Designing an antibody against a Virgibacillus iron-sulfur cluster biosynthesis protein

The target is an iron-sulfur cluster biosynthesis family protein from Virgibacillus, or possibly one domain of it. Its sequence is: MKLAITESALERLQAVGANRYANLLLWYDIEGCGCGVNGVNRILFTNDMKDTYKKVDNNSDFCVWVPEQQMIFFAEEMTLERRGGLLRLKSASEMLNAFISPQSLLDFPEQIKS

The starting antibody Fv is: VH: QVQLQESGPGLVKPSETLSLTCTVSGGSIRFSQWSWIRQPPGKGLEWIGYINYFGKTKYNPSLKSRVTISVDTAKNQFSLNLNSVTAADTAVYYCARTDSYDINDFEVTAGLGVWGQGTPVTVSS VL: DIVMTQSPLSLPVTPGEPASMSCRSSQSLVDMDGDNLLDWYLQKPGQSPQLLIYLASNRESGVSDRFSGSGSGTNFTLKISRVEAEDVGVYYCMQSLQTPYTFGPGTKVDIK

Predicted complex (target, then binder):
Amino acid sequence: MKLAITESALERLQAVGANRYANLLLWYDIEGCGCGVNGVNRILFTNDMKDTYKKVDNNSDFCVWVPEQQMIFFAEEMTLERRGGLLRLKSASEMLNAFISPQSLLDFPEQIKS
Amino acid sequence: QVQLQESGPGLVKPSETLSLTCTVSGGSIRFSQWSWIRQPPGKGLEWIGYINYFGKTKYNPSLKSRVTISVDTAKNQFSLNLNSVTAADTAVYYCARTDSYDINDFEVTAGLGVWGQGTPVTVSS
Amino acid sequence: DIVMTQSPLSLPVTPGEPASMSCRSSQSLVDMDGDNLLDWYLQKPGQSPQLLIYLASNRESGVSDRFSGSGSGTNFTLKISRVEAEDVGVYYCMQSLQTPYTFGPGTKVDIK
């Protein structure tokens, strides 16, 4: 599994989380806040690591991870790019999340805290 | 600003391997796609292939797997090897970078925005 | 492979007058975002190609506003509003929708 981060997307990640976090977690969030939607593909800064996290190859100095059981909700090759004040995550065939706010990178689901 | 410079031998004997290197300065090879393009004398442009930071390549099928593109991230360089050359491989060889642009606050990746000067290669016995 | 064609192959021009050339693809160049993955390049005599227009209609930084690109799908046009002597060279279109990336045969622009 590979994540290509564009230079401008990397600058945005560094502005939010550099010097506080070394790790990014790809997370498929199934909490029901969206009502009637299947889960949401998210990216999260984290310092909390679990043995079930698998490494995602990437072109930055961040370590990128995904829970093994959630890998099926992502793609083998993905791009993270800037969209105005937001980020977007896509594969060659689909947009996985078009609206990733910088603030959401720090918004931890309760499931991770355990 | 990002600059690209091709280097390698200008003369290669038939059946041998053509080896070229593109040195990237003023920017990081970590980003973008990095292409090789060639132009035979008096003819048009032919895309050879590209490579990215992960070592993922795409090649023009017309070269019948004779081509290998590689990346050396420590040297900020990428290279072209073309095996079993013939006179038909005589050309000017260019390296180029796919650029990223802002269009109405959207980042878009398209266009070969940076080119090397080109290096002429002659295949002759 | 996507076949690119250009017309005319030779375009004699008079300085100060407008010029126009076309590029056609064997299939649509529209990607999943709705962008047309068609570029225009100028190769002046003895020089490397230089990008003029990306995504069919966007001018590269430093390119004169005398150049404009238009079109979509399979049919694209490059226009020069007032030709100057420095515009002499070969104009190539290229598609980057799918590999292999392919160039058109070029339109050679020369002074009459």

The site spans the target's first strand and following helix (K2 to L10), a loop at D57 to N59, and strands and loops from E77 to M95. Binder residues are marked heavy or light and numbered sequentially along each chain. Nothing here has been assayed: structures and effects on binding are all model predictions. Each variant is built on, and compared with, the best design so far, called the working design.

The first variant changes heavy Y to H at position 53 and F to N at position 54, and the modelled interface deteriorates sharply. Heavy Y53 originally touches target N59, while heavy F54 covers target K2 to A4, D57 and N58. Smaller polar side chains may cover this surface poorly, but the new complex is too uncertain to show it.

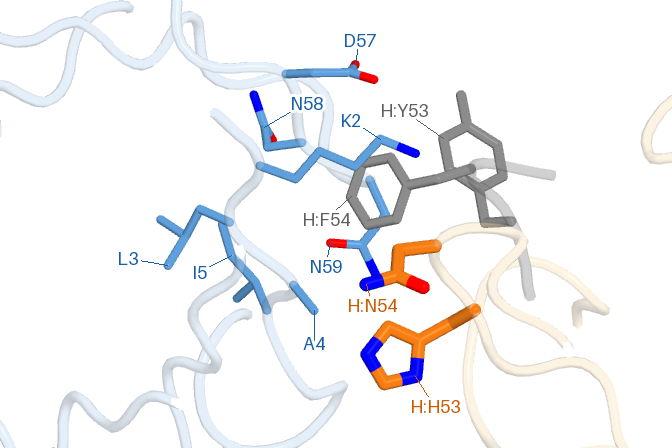
Heavy Y to H at position 53 and F to N at position 54 beside target K2 to I5 and D57 to N59, with old side chains gray, new ones orange and target residues blue. Here and below, any dashes link polar atoms that lie close in one sampled model; the text goes by what most predictions agree on, which may be fewer bonds.

With heavy Y to T at position 53 and F to N at position 106, the design underperforms in silico. The edits remove rings that rest against target N59 and R83, respectively, and no reliable placement emerges.

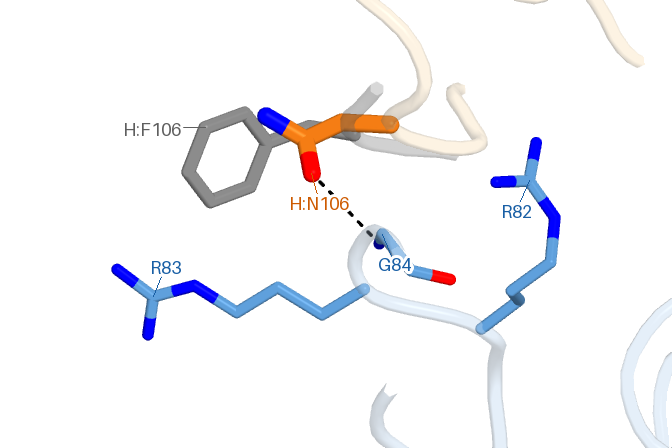
Heavy F to N at position 106, near target R82, R83 and G84.

Heavy K to R at position 56 and N to D at position 104 also underperform in silico. Heavy K56 forms a salt bridge with target E77, and heavy N104 has no steady contact. Arginine keeps the charge, but the uncertain structure leaves the loss unexplained.

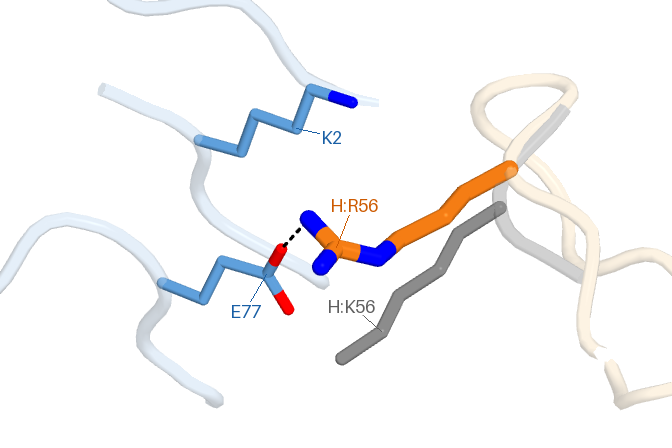
Heavy K to R at position 56, near target K2 and E77.

With heavy G to V at position 55 and K to I at position 56, the modelled interface improves, and this becomes the working design. Where glycine had no steady contact, heavy V55 touches target A4 and N58 and hydrogen-bonds through its backbone to target K2. Heavy I56 lies against target K2 and E77, whose salt bridge passes to heavy K58. Heavy F54 leaves target K2 to A4, while heavy Y53 gains target I5 and T6. The branched side chains seem to reseat CDR-H2 along the strand.

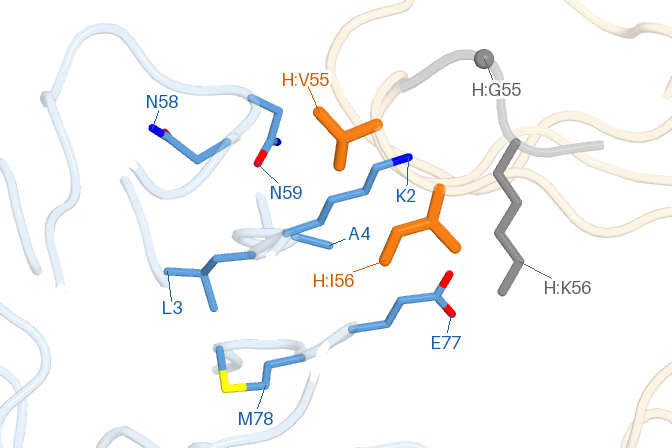
Heavy G to V at position 55 and K to I at position 56, near target K2, A4, N58 and E77.

Heavy F to Y at position 106 and T to D at position 109 outperform the working design in silico and are carried forward. The ring at heavy 106 shifts from target R83 and G84 to R88, while heavy 109 has no steady contact either way. Light D33 escapes the like-charged target E81, but heavy E107 approaches it and heavy D105 loses its bonds to target R82. These mixed changes leave the gain's source unclear.

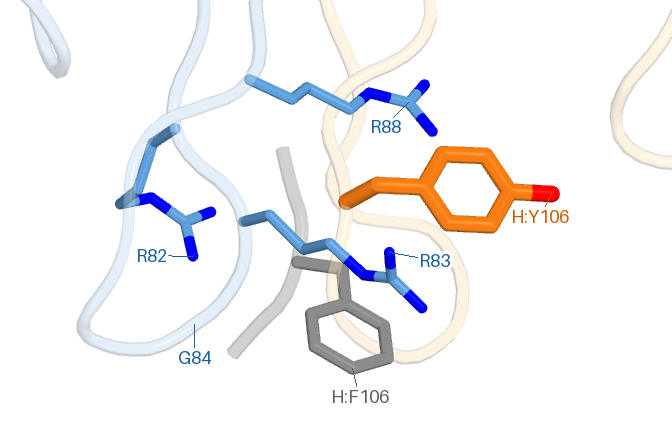
Heavy F to Y at position 106, near target R83, G84 and R88.

The modelled interface deteriorates with heavy F to W at position 31 and Y to K at position 106. Tryptophan keeps phenylalanine's contacts with target T6, E7 and L10. Lysine trades target R88 for R83, placing a positive charge among arginines, a plausible cost. Heavy R30 also loses a hydrogen bond to target N59.

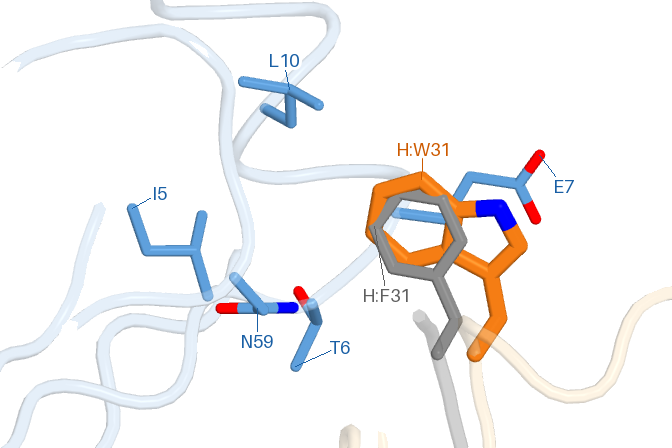
Heavy F to W at position 31, near target T6, E7 and L10.

Changing heavy Y to L at position 53 and E to H at position 107 produces a variant that badly underperforms in silico. Leucine keeps target A4 and T6 but loses I5 and N59. Heavy E107 hydrogen-bonds to target T6, S8 and the R82 backbone, whereas histidine only grazes target R82. The salt bridge from heavy D102 to that arginine goes too, suggesting that a polar anchor has come loose.

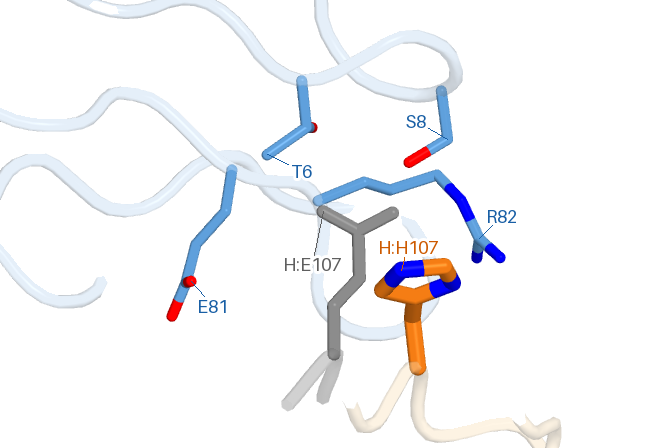
Heavy E to H at position 107, near target T6, S8 and R82.

Heavy D to E at position 105 and E to P at position 107 make the modelled interface deteriorate severely. Heavy D105 normally shares a backbone hydrogen bond with target G84. The new arrangement is uncertain, but proline lacks the carboxylate of heavy E107 and may also distort CDR-H3.

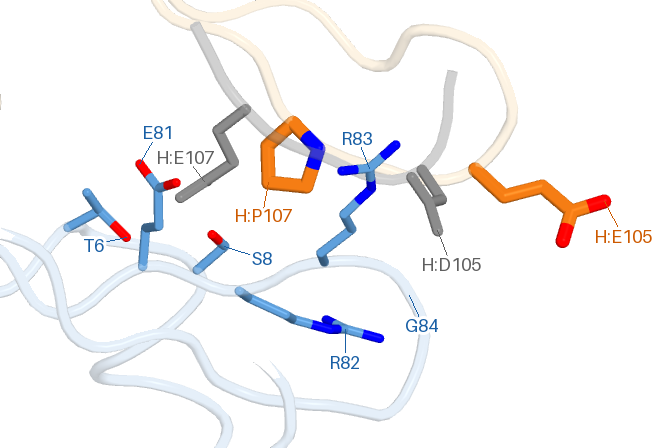
Heavy D to E at position 105 and E to P at position 107, near target T6, S8, R82 and G84.

Next come heavy N to K at position 52 and K to N at position 58; the modelled interface improves, and both join the working design. Heavy 52 has no steady contact before or after, and heavy 58 gives up its salt bridge with target E77. The contacts do not explain the gain, though that bridge appears dispensable.

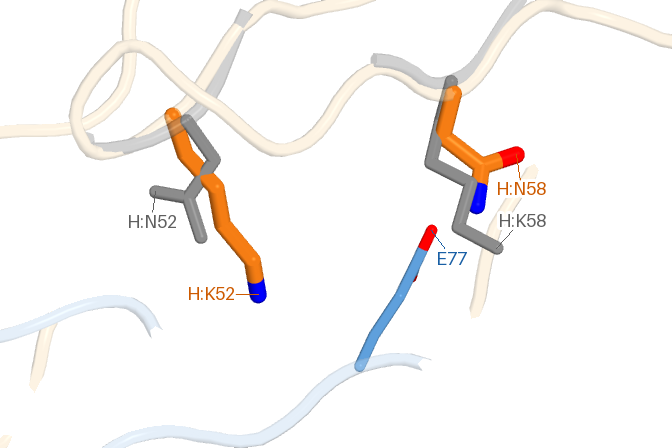
Heavy N to K at position 52 and K to N at position 58, near target E77.

A variant with heavy F to L at position 31 and I to H at position 56 underperforms in silico by a wide margin. Histidine adds contact with target A4 and a hydrogen bond to the target M78 backbone. Leucine, however, keeps only target E7, losing T6 and L10. Reduced coverage of the helix may outweigh the additions.

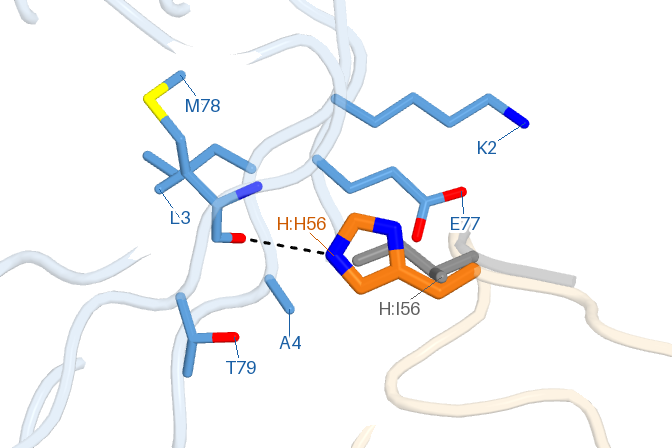
Heavy I to H at position 56, near target K2, A4, E77 and M78.

After heavy R to K at position 30 and Y to F at position 53, the modelled interface deteriorates greatly. Lysine keeps just the backbone-donated or backbone-accepted bond to target N59, losing arginine's bond to that residue's main chain. Phenylalanine retains target A4, I5 and T6 and adds N59, while heavy V55 loses target D57. Such modest changes hardly explain so large a drop.

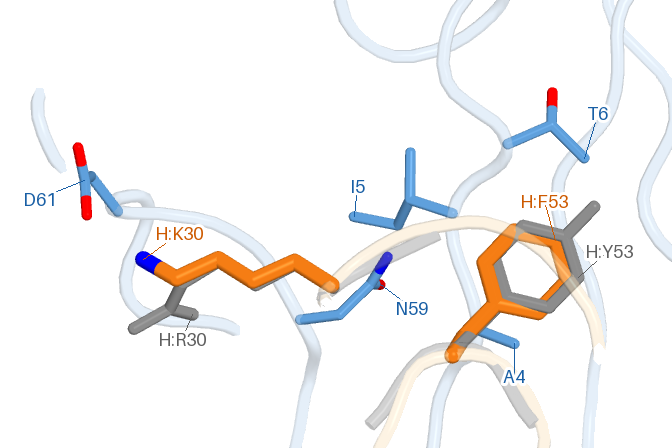
Heavy R to K at position 30 and Y to F at position 53, near target A4 to T6 and N59.

Pairing heavy D to N at position 105 with light M to F at position 32 underperforms in silico. Asparagine preserves the backbone bond to target G84 but removes a negative charge near the target's arginines. Phenylalanine keeps target S93 and E94 but misses M95, which flexible methionine reaches. Either edit could be responsible.

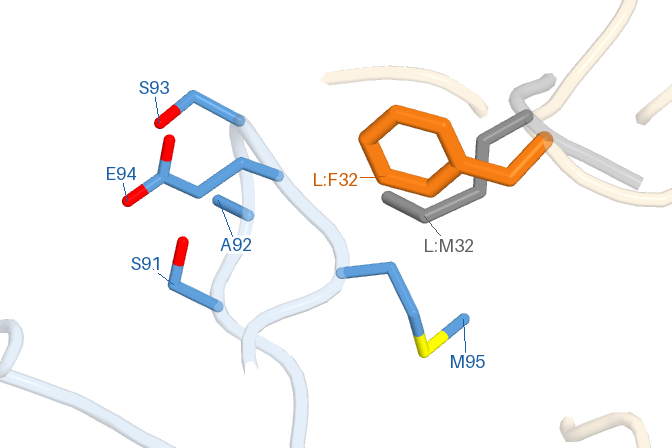
Light M to F at position 32, near target S93, E94 and M95.

Heavy F to Y at position 31 and light D to T at position 33 underperform heavily in silico. Tyrosine loses target T6, and neutral threonine replaces the salt bridge to target R88 with faint contact. New backbone hydrogen bonds from heavy E107 apparently cannot compensate.

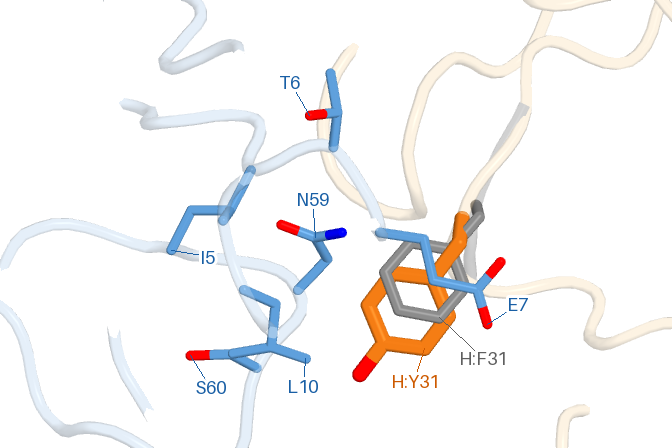
Heavy F to Y at position 31, near target T6, E7 and L10.

The modelled interface deteriorates steeply with heavy F to L at position 31 and Y to I at position 53. The original rings together cover target A4 to E7 and L10. The variant cannot be placed reliably, but hydrophobicity alone seems insufficient here.

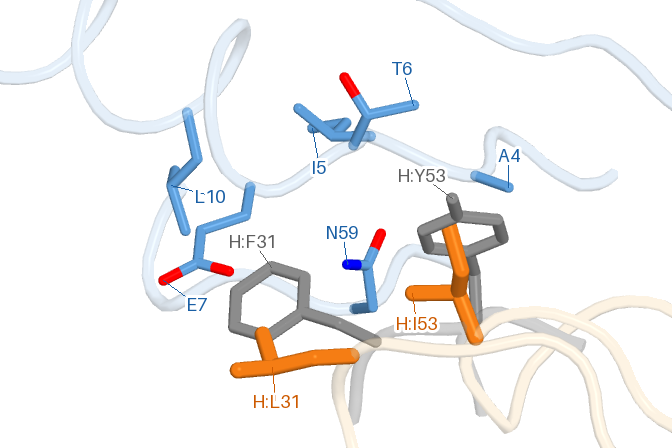
Heavy F to L at position 31 and Y to I at position 53, near target A4 to E7 and L10.

With heavy Y to D at position 106 and E to D at position 107, the modelled interface holds roughly level, and the working design stays. Heavy D106 loses target R88 but forms a salt bridge with target R83. Heavy D107 preserves the hydrogen bonds to target T6, S8 and R82 and adds a salt bridge to the latter. Charge pairing may offset the lost ring.

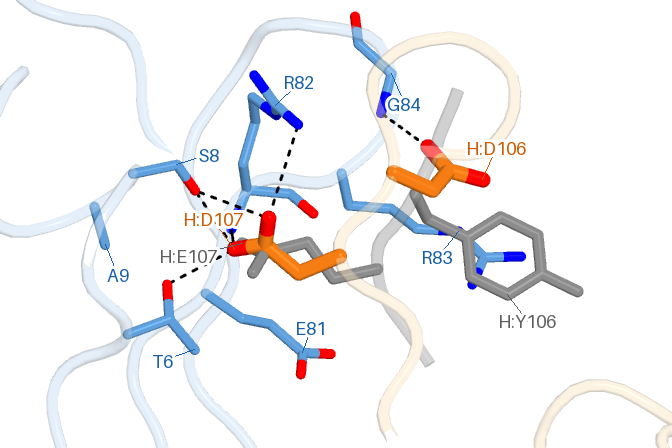
Heavy Y to D at position 106 and E to D at position 107, near target T6, S8, R82 and R83.

Heavy Y to P at position 53 and F to S at position 54 drastically underperform in silico. Proline abandons target A4, I5 and T6 for N59. Serine exchanges target N59 for N58 and hydrogen-bonds to the target L3 backbone, probably a poor return for two aromatic rings.

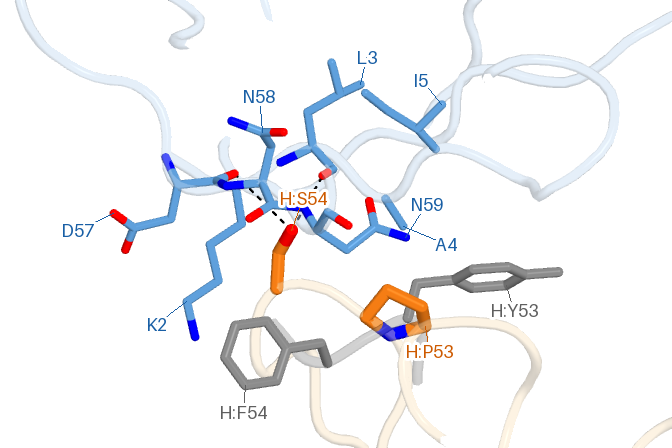
Heavy Y to P at position 53 and F to S at position 54, near target L3 to I5, N58 and N59.

When heavy I to Y at position 56 accompanies light D to E at position 33, the modelled interface deteriorates markedly. Tyrosine meets the same target K2 and E77 as isoleucine. Glutamate keeps the salt bridge to target R88 but approaches target E81, so repulsion or the ring's bulk may be at fault.

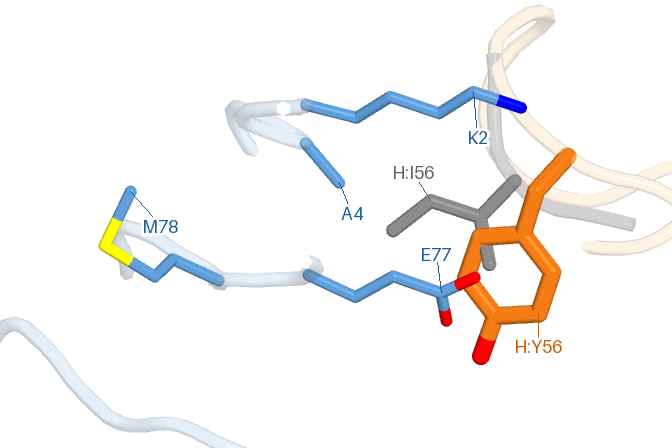
Heavy I to Y at position 56, near target K2 and E77.

The best design, which far outperforms the start in silico and has a confidently predicted interface, carries heavy K52, V55, I56, N58, Y106 and D109: VH: QVQLQESGPGLVKPSETLSLTCTVSGGSIRFSQWSWIRQPPGKGLEWIGYIKYFVITNYNPSLKSRVTISVDTAKNQFSLNLNSVTAADTAVYYCARTDSYDINDYEVDAGLGVWGQGTPVTVSS VL: DIVMTQSPLSLPVTPGEPASMSCRSSQSLVDMDGDNLLDWYLQKPGQSPQLLIYLASNRESGVSDRFSGSGSGTNFTLKISRVEAEDVGVYYCMQSLQTPYTFGPGTKVDIK

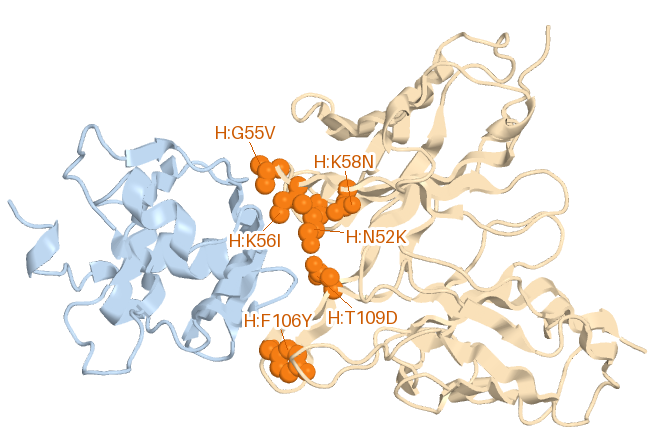
The final complex, with the target pale blue, the binder pale orange and changed side chains as orange spheres.

Because edits come in pairs, individual preferences remain inferences. Along the target's first strand and helix, the predictions favor phenylalanine at heavy 31, tyrosine at heavy 53 and compact, branched side chains at heavy 55 and 56. Heavy R30 and F54 complete this patch at target N59.

Around target R82, R83 and R88, they favor acids: heavy D102, heavy D105, light D33 and a carboxylate at heavy 107 that also reaches target T6 and S8. Heavy 106 accommodates tyrosine, or aspartate alongside heavy D107, and light M32 suits target S93 to M95. The predictions argue against replacing heavy F31 or Y53, putting rings at heavy 56 or lysine at heavy 106, lengthening light D33, or removing the acid at heavy 107.